# Side-chain requirements of a minibinder for a putative oxidoreductase

The site on this putative oxidoreductase posed a problem of mixed chemistry. Built largely from loops, it placed tryptophan, methionine and leucine side chains among charged groups and exposed backbone, so a binder had to cover nonpolar surface while accommodating the polar atoms beside it.

Target sequence: MSDLDRRKFLGASAGLAAGMAAAQSAVAAEQSSTIDQPQDLPPGEVPPPPMITLGDTGVKMSRLGQGTGVHGGNRQSDQTRMGFQEIVSLFHHAYDRGLRFFDLADLYGTHVYFREALRTIPRDEVAILTKVWWRYDGPEDKTSDAERAQDTRATLERFRHELTTDYLDIVLLHCLMDGQWRGKMDPYMDVMNEEKEKGRIKAVGVSCHDFTALKAAAAEPWVDVILARINPKGVLMDASPDEVIAVLRQAKAAGKAIIGMKILGEGKLADQREECMKFAQGHDFMDAMTIGFEKPEQIDEVLRLMAKYPSQANG

Starting design, a 67-residue minibinder: MIRRIAEKLARLINSGNVDPWDKSFAKNIYDELKWDLDRGESEEEIADRYGYSVRIAERLIRRYGVR

Folding the sequences together gives this model.
């Protein structure tokens, strides 16, 4: 019923997909690190994504996650702007297709929408990633360490209440902006460690929006998980793709889990999605990725591409 | 307007004596706004989409006195 109502959107992308498929086939042949051929699928088949264990964290989830933060801020995003029924339906479609990783954040306001999906989706079958936004009052930091710790405890409790769950799988410090983030973030990190010890958080980490912050994260023992901006064109990335890859390989070798974001450059690379997916699937350090889908057809399309270009990850 | 904010962010990013965290924040906001402006999206849509980021940009511009 709702899937049939959305078929009119498929016609607009068909011509672009044909052109992209031809170009991507040539790129795929040149980019293979082994003698690897794209795996053609029967028409209409949508395989589920692979299930993985996220690095050394023990968190089980799908390699593909539903992102919820496209143009995120002020507790809103493009996903929330779709409307309540639409975003909840999208979560169900993602789950029905085998997604077991949901990428949320306080800044996006998406907890209460996913709570609705959890009324029928078993909590223990999915990994919830969410993020602490530490700068609600802007760039100025006038609060004491004790106040920050108390705020963090209240915030993490609120996250659990909004989601109607007793634990979170992954909690990140959101959008770290320079390499000196350690020290200032200690009160947050200490509380997140307390919650890990109590079993209320399974893994902790960061998302970075600056290359020096990323390099510091790769070296930081507290960090279990890095959510990093990565695509083949350098769109909205911390540095060039080669520079970012080098740091992420180092972090992976140090035992950290790597989750890619901005795979399609926040939609800016949608016309090049086959190249982007081949790129993401071709890097063995990338444990998982998150994409801010807005339509069920986009989930299906990416799943077909992931099956066409099997993961190089050794997870 | 969004174009004016982007221009002021560019000046902030290129000026000396700006806290590295603030400079990086400004650069991230600038990159997003610039891309959408270059695609010809209306400033009203951009402002609605990036409302929170625009608020942060305005605070940074004010903090460093960018005209």
């Amino acid at each position: 019923m709702s899937d049939l109502d959305r078929r009119k959107f498929l016609g607009a992308s068909a011509g672009l997909a044909a052109g992209m498929a031809a170009a991507q086939s040539a790129v795929a042949a040149e980019q293979s690190s082994t003698i690897d051929q794209p795996q053609d699928l029967p028409p209409g088949e949508v395989p589920p994504p692979p299930m993985i264990t996220l690095g050394d964290t023990g968190v089980k989830m799908s390699r593909l996650g539903q992102g919820t933060g496209v143009h995120g801020g002020n507790r809103q995003s493009d996903q929330t702007r779709m409307g309540f029924q639409e975003i909840v339906s999208l979560f169900h479609h993602a789950y029905d297709r085998g997604l077991r990783f949901f990428d949320l954040a306080d800044l996006y306001g998406t907890h209460v929408y996913f709570r609705e999906a959890l009324r029928t989706i078993p909590r223990d079958e999915v990994a919830i990633l969410t993020k602490v936004w530490w700068r609600y009052d802007g760039p100025e930091d006038k609060t004491s360490d004790a106040e920050r710790a108390q705020d963090t405890r209240a915030t993490l409790e609120r996250f659990r209440h909004e989601l109607t769950t007793d634990y979170l799988d992954i909690v990140l410090l959101h959008c770290l902006m320079d390499g000196q983030w350690r020290g200032k973030m200690d009160p947050y990190m200490d509380v997140m460690n307390e919650e890990k010890e109590k079993g209320r958080i399974k893994a902790v980490g960061v998302s970075c929006h600056d290359f020096t912050a990323l390099k510091a994260a790769a070296a930081e023992p507290w960090v279990d998980v890095i959510l990093a901006r990565i695509n083949p064109k350098g769109v909205l990335m911390d540095a060039s793709p080669d520079e970012v890859i080098a740091v992420l390989r180092q972090a992976k070798a140090a035992g950290k889990a790597i989750i890619g974001m901005k795979i399609l450059g926040e939609g800016k690379l949608a016309d090049q999605r086959e190249e982007c997916m081949k790129f993401a699937q071709g890097h063995d350090f990338m444990d998982a990725m998150t994409i801010g889908f807005e339509k069920p057809e986009q989930i299906d399309e990416v799943l077909r591409l992931m099956a066409k270009y099997p993961s190089q990850a050794n997870g | 307007m969004i174009r004016r904010i982007a221009e002021k962010l560019a000046r902030l990013i290129n000026s000396g004596n700006v806290d590295p965290w603030d400079k990086s924040f400004a650069k991230n906001i600038y990159d997003e706004l610039k891309w959408d402006l270059d695609r010809g999206e209306s400033e009203e849509e951009i402002a609605d989409r990036y409302g929170y980021s625009v608020r942060i940009a305005e605070r940074l511009i004010r903090r460093y006195g960018v005209r």

All structures and binding changes described here were computational predictions, and none was observed experimentally. The binder approached the site with helices 2 and 3. Each mutant was derived from and compared with the working design, the best sequence up to that point. Replacements always refer to binder residues.

## The central face of the binder

Per the model, threonine in place of Ser24 probably impaired recognition of the target severely. The serine, on helix 2, had rested against the target's Met177 and Asp210, hydrogen bonding to the backbone of the former and also to the latter. The mutant could not be placed reliably on the target. Because threonine retains a hydroxyl, the likely difficulty was its added methyl group in a confined space.

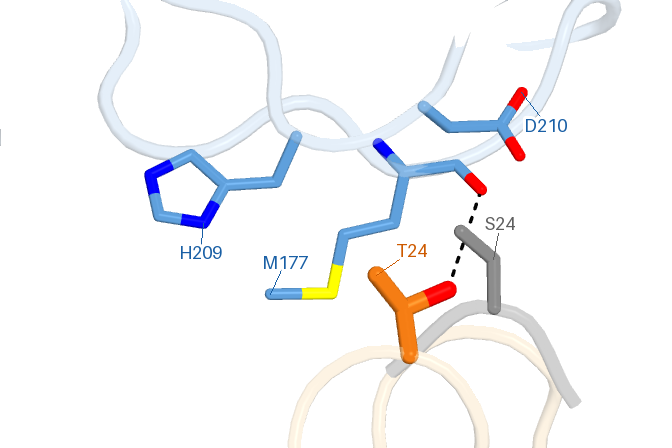
Threonine in place of Ser24 near target Met177, His209 and Asp210, with the old side chain gray, the new one orange and target residues blue. Dashes in these pictures mark polar contacts in a single prediction; the text follows the consensus of the predictions, so the two can differ.

The predicted effect of threonine in place of both Asn28 and Tyr52 was a large reduction in binding. Asn28, on helix 2, had hydrogen bonded to the target's His209 backbone and Arg229. Tyr52, on helix 3, had covered target Gly73, Asn74, Leu107 and Trp133, with a hydrogen bond to the last. No dependable complex emerged. Threonine could plausibly reproduce neither the amide's bonds nor the ring's coverage, but the two effects were not separable.

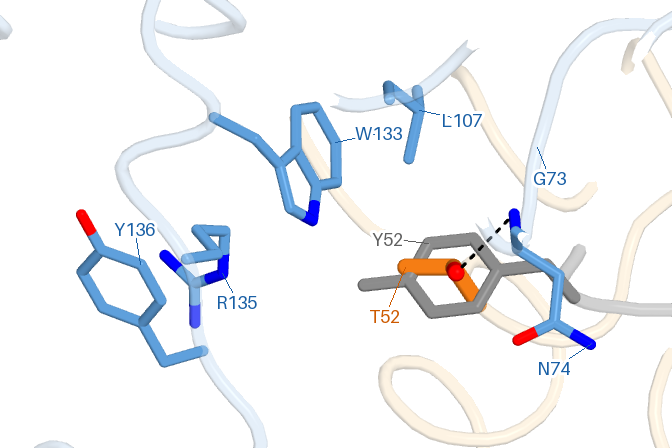
Threonine in place of Tyr52, with target Gly73, Asn74, Leu107 and Trp133.

With tryptophan in place of Phe25, predicted engagement with the target intensified. Both rings lay against target Trp133 and Met177, so the larger indole may have covered this nonpolar patch more fully. Elsewhere, the binder's Trp35 gained contact with target Val235, and its Arg63 no longer sat near the like-charged target Arg135. This mutant became the working design.

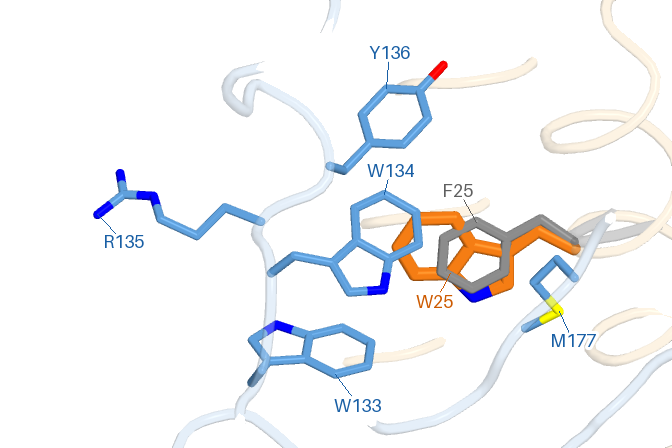
Tryptophan in place of Phe25, with target Trp133, Trp134 and Met177.

## Along helices 2 and 3

For aspartate in place of Glu32 with phenylalanine in place of Tyr50, the computed verdict was much worse. Glu32 had contacted target Leu236 while lying near the like-charged Glu266. Tyr50 had leaned on target His71 and hydrogen bonded to Lys268. The mutant's position was uncertain, but shortening the acid without removing its charge, or deleting the tyrosine hydroxyl, could have been responsible.

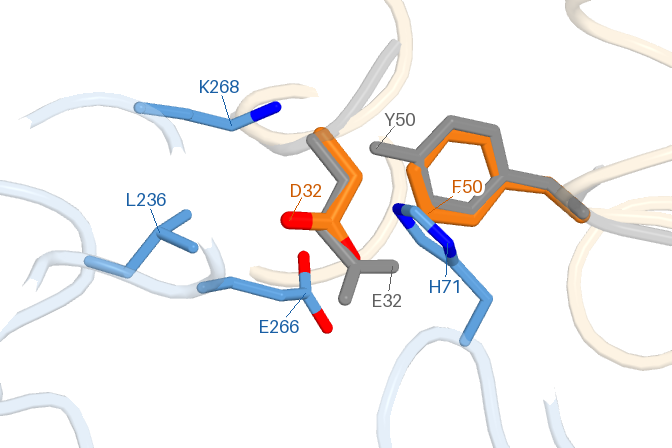
Aspartate in place of Glu32 and phenylalanine in place of Tyr50, laid onto the earlier pose beside target His71, Leu236, Glu266 and Lys268.

Modelled binding with phenylalanine in place of Trp21 and asparagine in place of Asp31 trailed that of the working design. Trp21 had spanned target Trp134, Leu176, Met177, Asp178 and Met185, whereas phenylalanine lost Leu176 and Met185 and picked up Arg135. Asp31 had only grazed target Leu236, and asparagine found no lasting partner. The binder's Arg63 also returned to the vicinity of target Arg135. Reduced nonpolar coverage was a reasonable explanation, although neither replacement was tested alone.

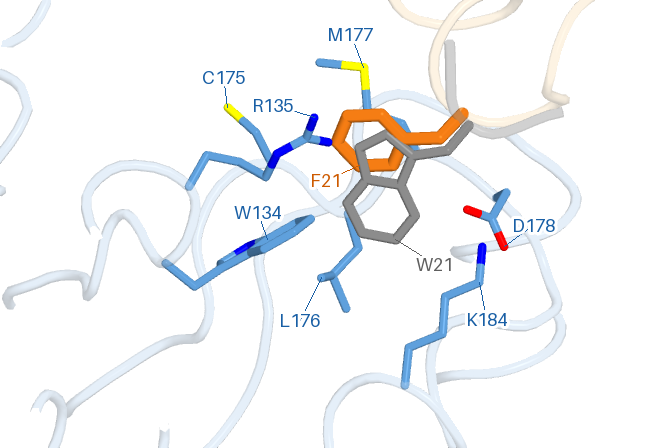
Phenylalanine in place of Trp21, with target Trp134, Arg135, Leu176 and Met177.

According to the model, leucine in place of Tyr52 with proline in place of Leu60 probably damaged recognition badly. In the working design, Tyr52 lay against target Gly73, Asn74 and Leu107, while Leu60 had no persistent target contact. The mutant had no trustworthy placement. Leucine lacks a flat ring, but proline may also have disrupted helix 3, so the loss could not be assigned to position 52.

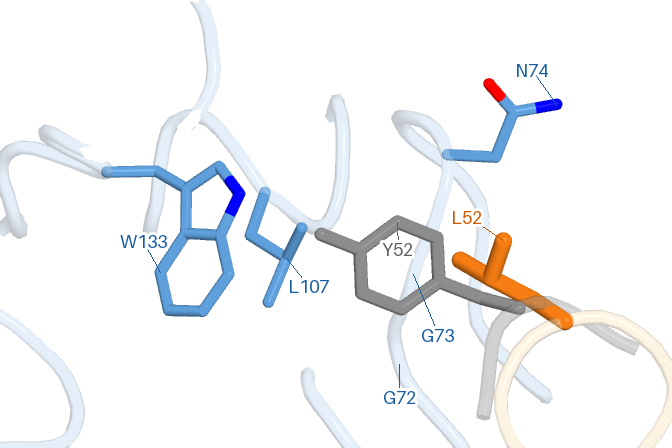
Leucine in place of Tyr52, with target Gly73, Asn74, Leu107 and Trp133.

What glutamine in place of Asn28 did, in the prediction, was reduce binding sharply. The asparagine had nestled against target His209 and hydrogen bonded to both its backbone and Arg229, and the mutant yielded no reliable complex. Glutamine carries the same amide one methylene farther out, which suggested that these bonds required a precise reach.

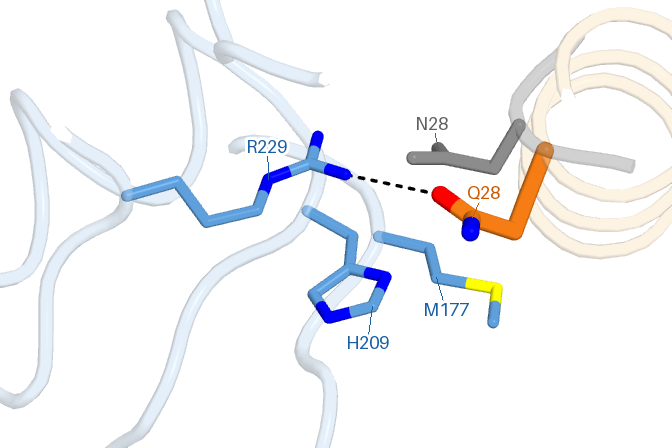
Glutamine in place of Asn28, with target Met177, His209 and Arg229.

## Helix 3 and the interface margins

With glutamate in place of Asp19 and phenylalanine in place of Tyr52, engagement was predicted to strengthen. Loop residue Asp19 had brushed target Lys184, while glutamate lay near the like-charged target Glu140. Phenylalanine preserved the ring's contacts with target Gly73, Asn74 and Leu107, suggesting that the hydroxyl was dispensable. These contacts did not explain the gain. Both replacements were carried forward.

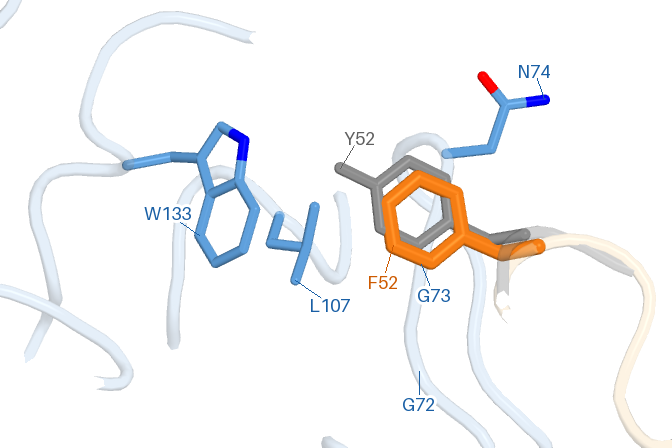
Phenylalanine in place of Tyr52, with target Gly73, Asn74, Leu107 and Trp133.

The computed call on valine in place of Arg49 with tryptophan in place of Arg59 was worse. Valine kept the contact with target His71. Arg59, however, had formed a salt bridge with target Asp137 and a hydrogen bond to the Tyr136 backbone, and tryptophan merely skimmed target Pro139. Loss of those polar interactions was the more evident cost, though a contribution from valine remained possible. The working design was unchanged.

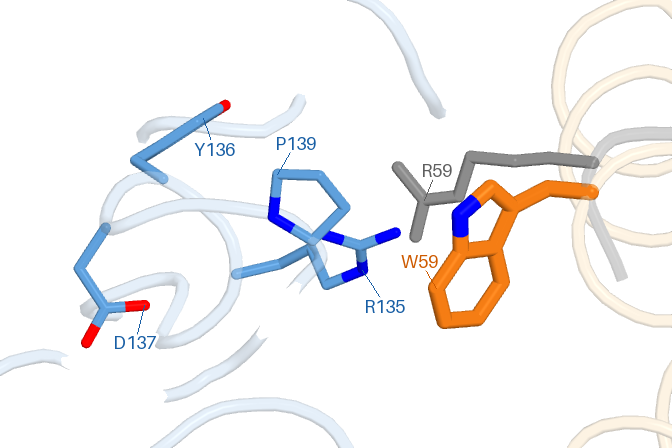
Tryptophan in place of Arg59, with target Tyr136, Asp137 and Pro139.

Predicted binding with asparagine in place of Asp31 and valine in place of Asp36 fell short of the working design. Valine could not maintain the salt bridge from Asp36 to target Lys268 and had no stable contact. The binder adopted a different pose, in which residue 31 exchanged its marginal contact with target Leu236 for contact with Phe84 and a hydrogen bond to Tyr113. The salt bridge may have helped orient helix 2, but its role was not isolated.

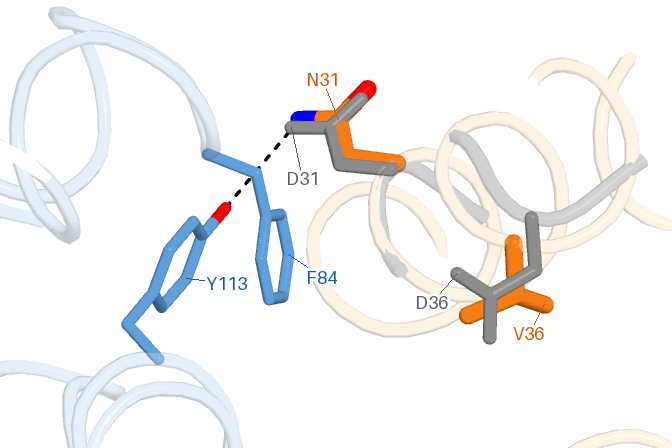
Asparagine in place of Asp31 and valine in place of Asp36, with the old binder laid onto the new pose near target Phe84 and Tyr113.

The model indicated that glycine in place of Glu19 with tyrosine in place of Arg63 probably weakened recognition greatly. Glycine removed the charge near target Glu140, neither Arg63 nor tyrosine held a consistent target contact, and the pose shifted. The contacts offered no explanation, although glycine might have loosened the loop preceding helix 2.

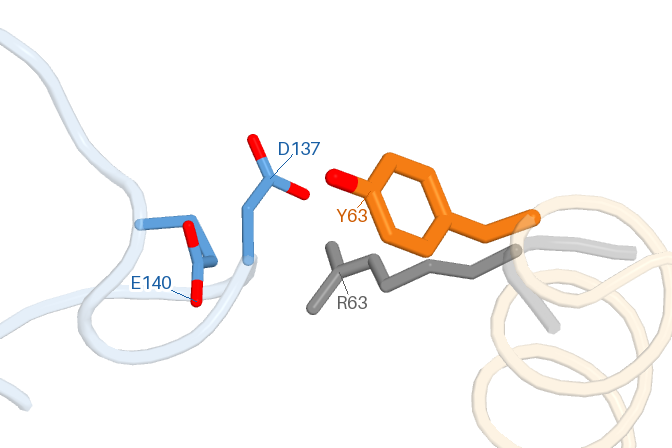
Tyrosine in place of Arg63, with target Asp137 and Glu140.

Valine in place of Arg55 essentially left predicted binding as it was. The arginine had made only glancing contact with target Asn74, and valine made no regular contact, so the long basic side chain apparently contributed little. The working design retained Arg55.

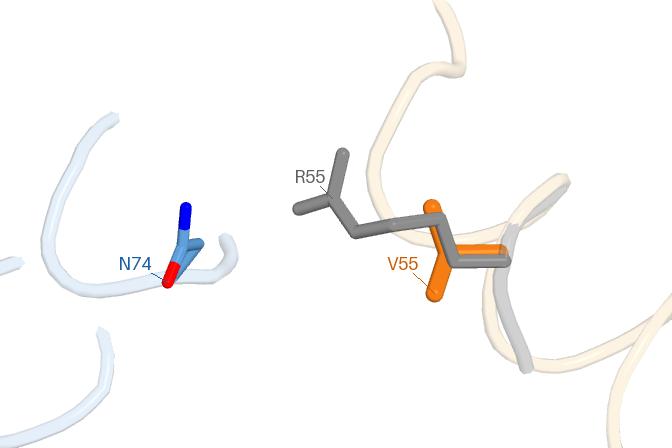
Valine in place of Arg55, with target Asn74.

## The Met177 and Asn74 regions

With asparagine in place of Trp25, modelled engagement faded drastically. The indole had lain across target Trp133, Trp134 and Met177, and without it the binder could not be positioned with any assurance. A small polar amide presumably left this patch uncovered, consistent with the advantage of tryptophan over phenylalanine.

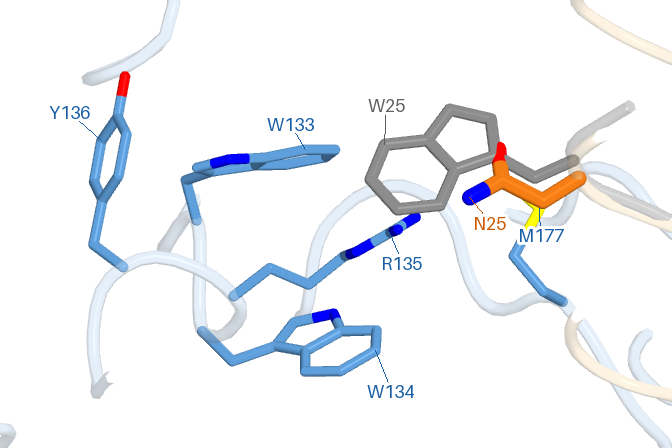
Asparagine in place of Trp25, with target Trp133, Trp134 and Met177.

For phenylalanine in place of Ser24 with glutamate in place of Phe52, the predicted verdict was far worse, and no credible complex was obtained. The first replacement put a bulky ring where serine had bonded to target Met177 and Asp210. The second put a charge where a ring had covered target Gly73, Asn74 and Leu107. Either might have sufficed, and crowding at position 24 would agree with the threonine result there.

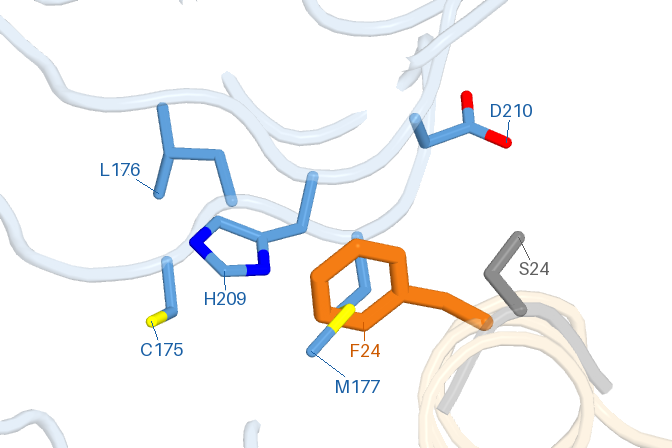
Phenylalanine in place of Ser24, laid onto the earlier pose beside target Met177, His209 and Asp210.

Computed binding with arginine in place of Gly51 and glutamine in place of Arg55 surpassed that of the working design. Gln55 hydrogen bonded to target Asn74, which the arginine had scarcely reached. Arg51 lay near the like-charged target Arg81, where glycine had made no sustained contact. The new bond may have helped, as may replacing a flexible glycine within helix 3, but neither was isolated. Both replacements were retained.

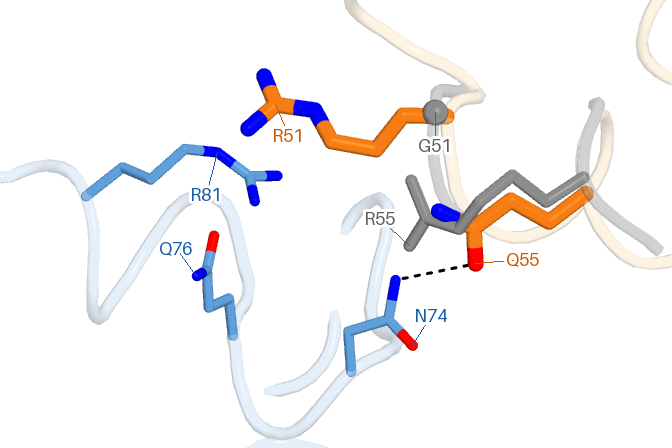
Arginine in place of Gly51 and glutamine in place of Arg55, with target Asn74, Gln76 and Arg81.

## Requirements of the site

That mutant was the best design overall, carrying Glu19, Trp25, Arg51, Phe52 and Gln55. It had a confidently modelled interface and was predicted to bind far better than the starting design.

Final sequence: MIRRIAEKLARLINSGNVEPWDKSWAKNIYDELKWDLDRGESEEEIADRYRFSVQIAERLIRRYGVR

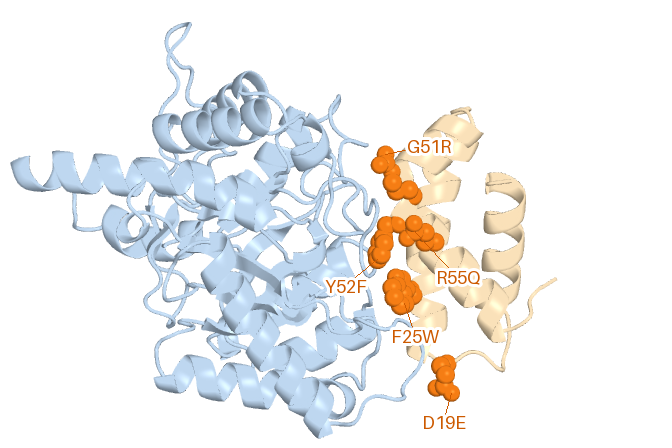
The final complex, with the target pale blue, the binder pale orange and side chains that differ from the start as orange spheres.

The predictions favored a helix 2 that combined a large aromatic with short polar side chains: tryptophan at 25 over target Trp133 and Met177, serine at 24 against Met177 and Asp210, and asparagine at 28 between His209 and Arg229. Each preference was supported by a single replacement.

Paired replacements pointed more tentatively to tryptophan at 21, an aromatic ring at 52, aspartate at 36 and tyrosine at 50 for target Lys268, arginine at 59 for target Asp137, and glutamine at 55 for target Asn74. The changes to avoid, on these predictions, were extra bulk at 24, extra length at 28 and a small polar residue at 25, with proline in helix 3 and glycine at 19 also suspect.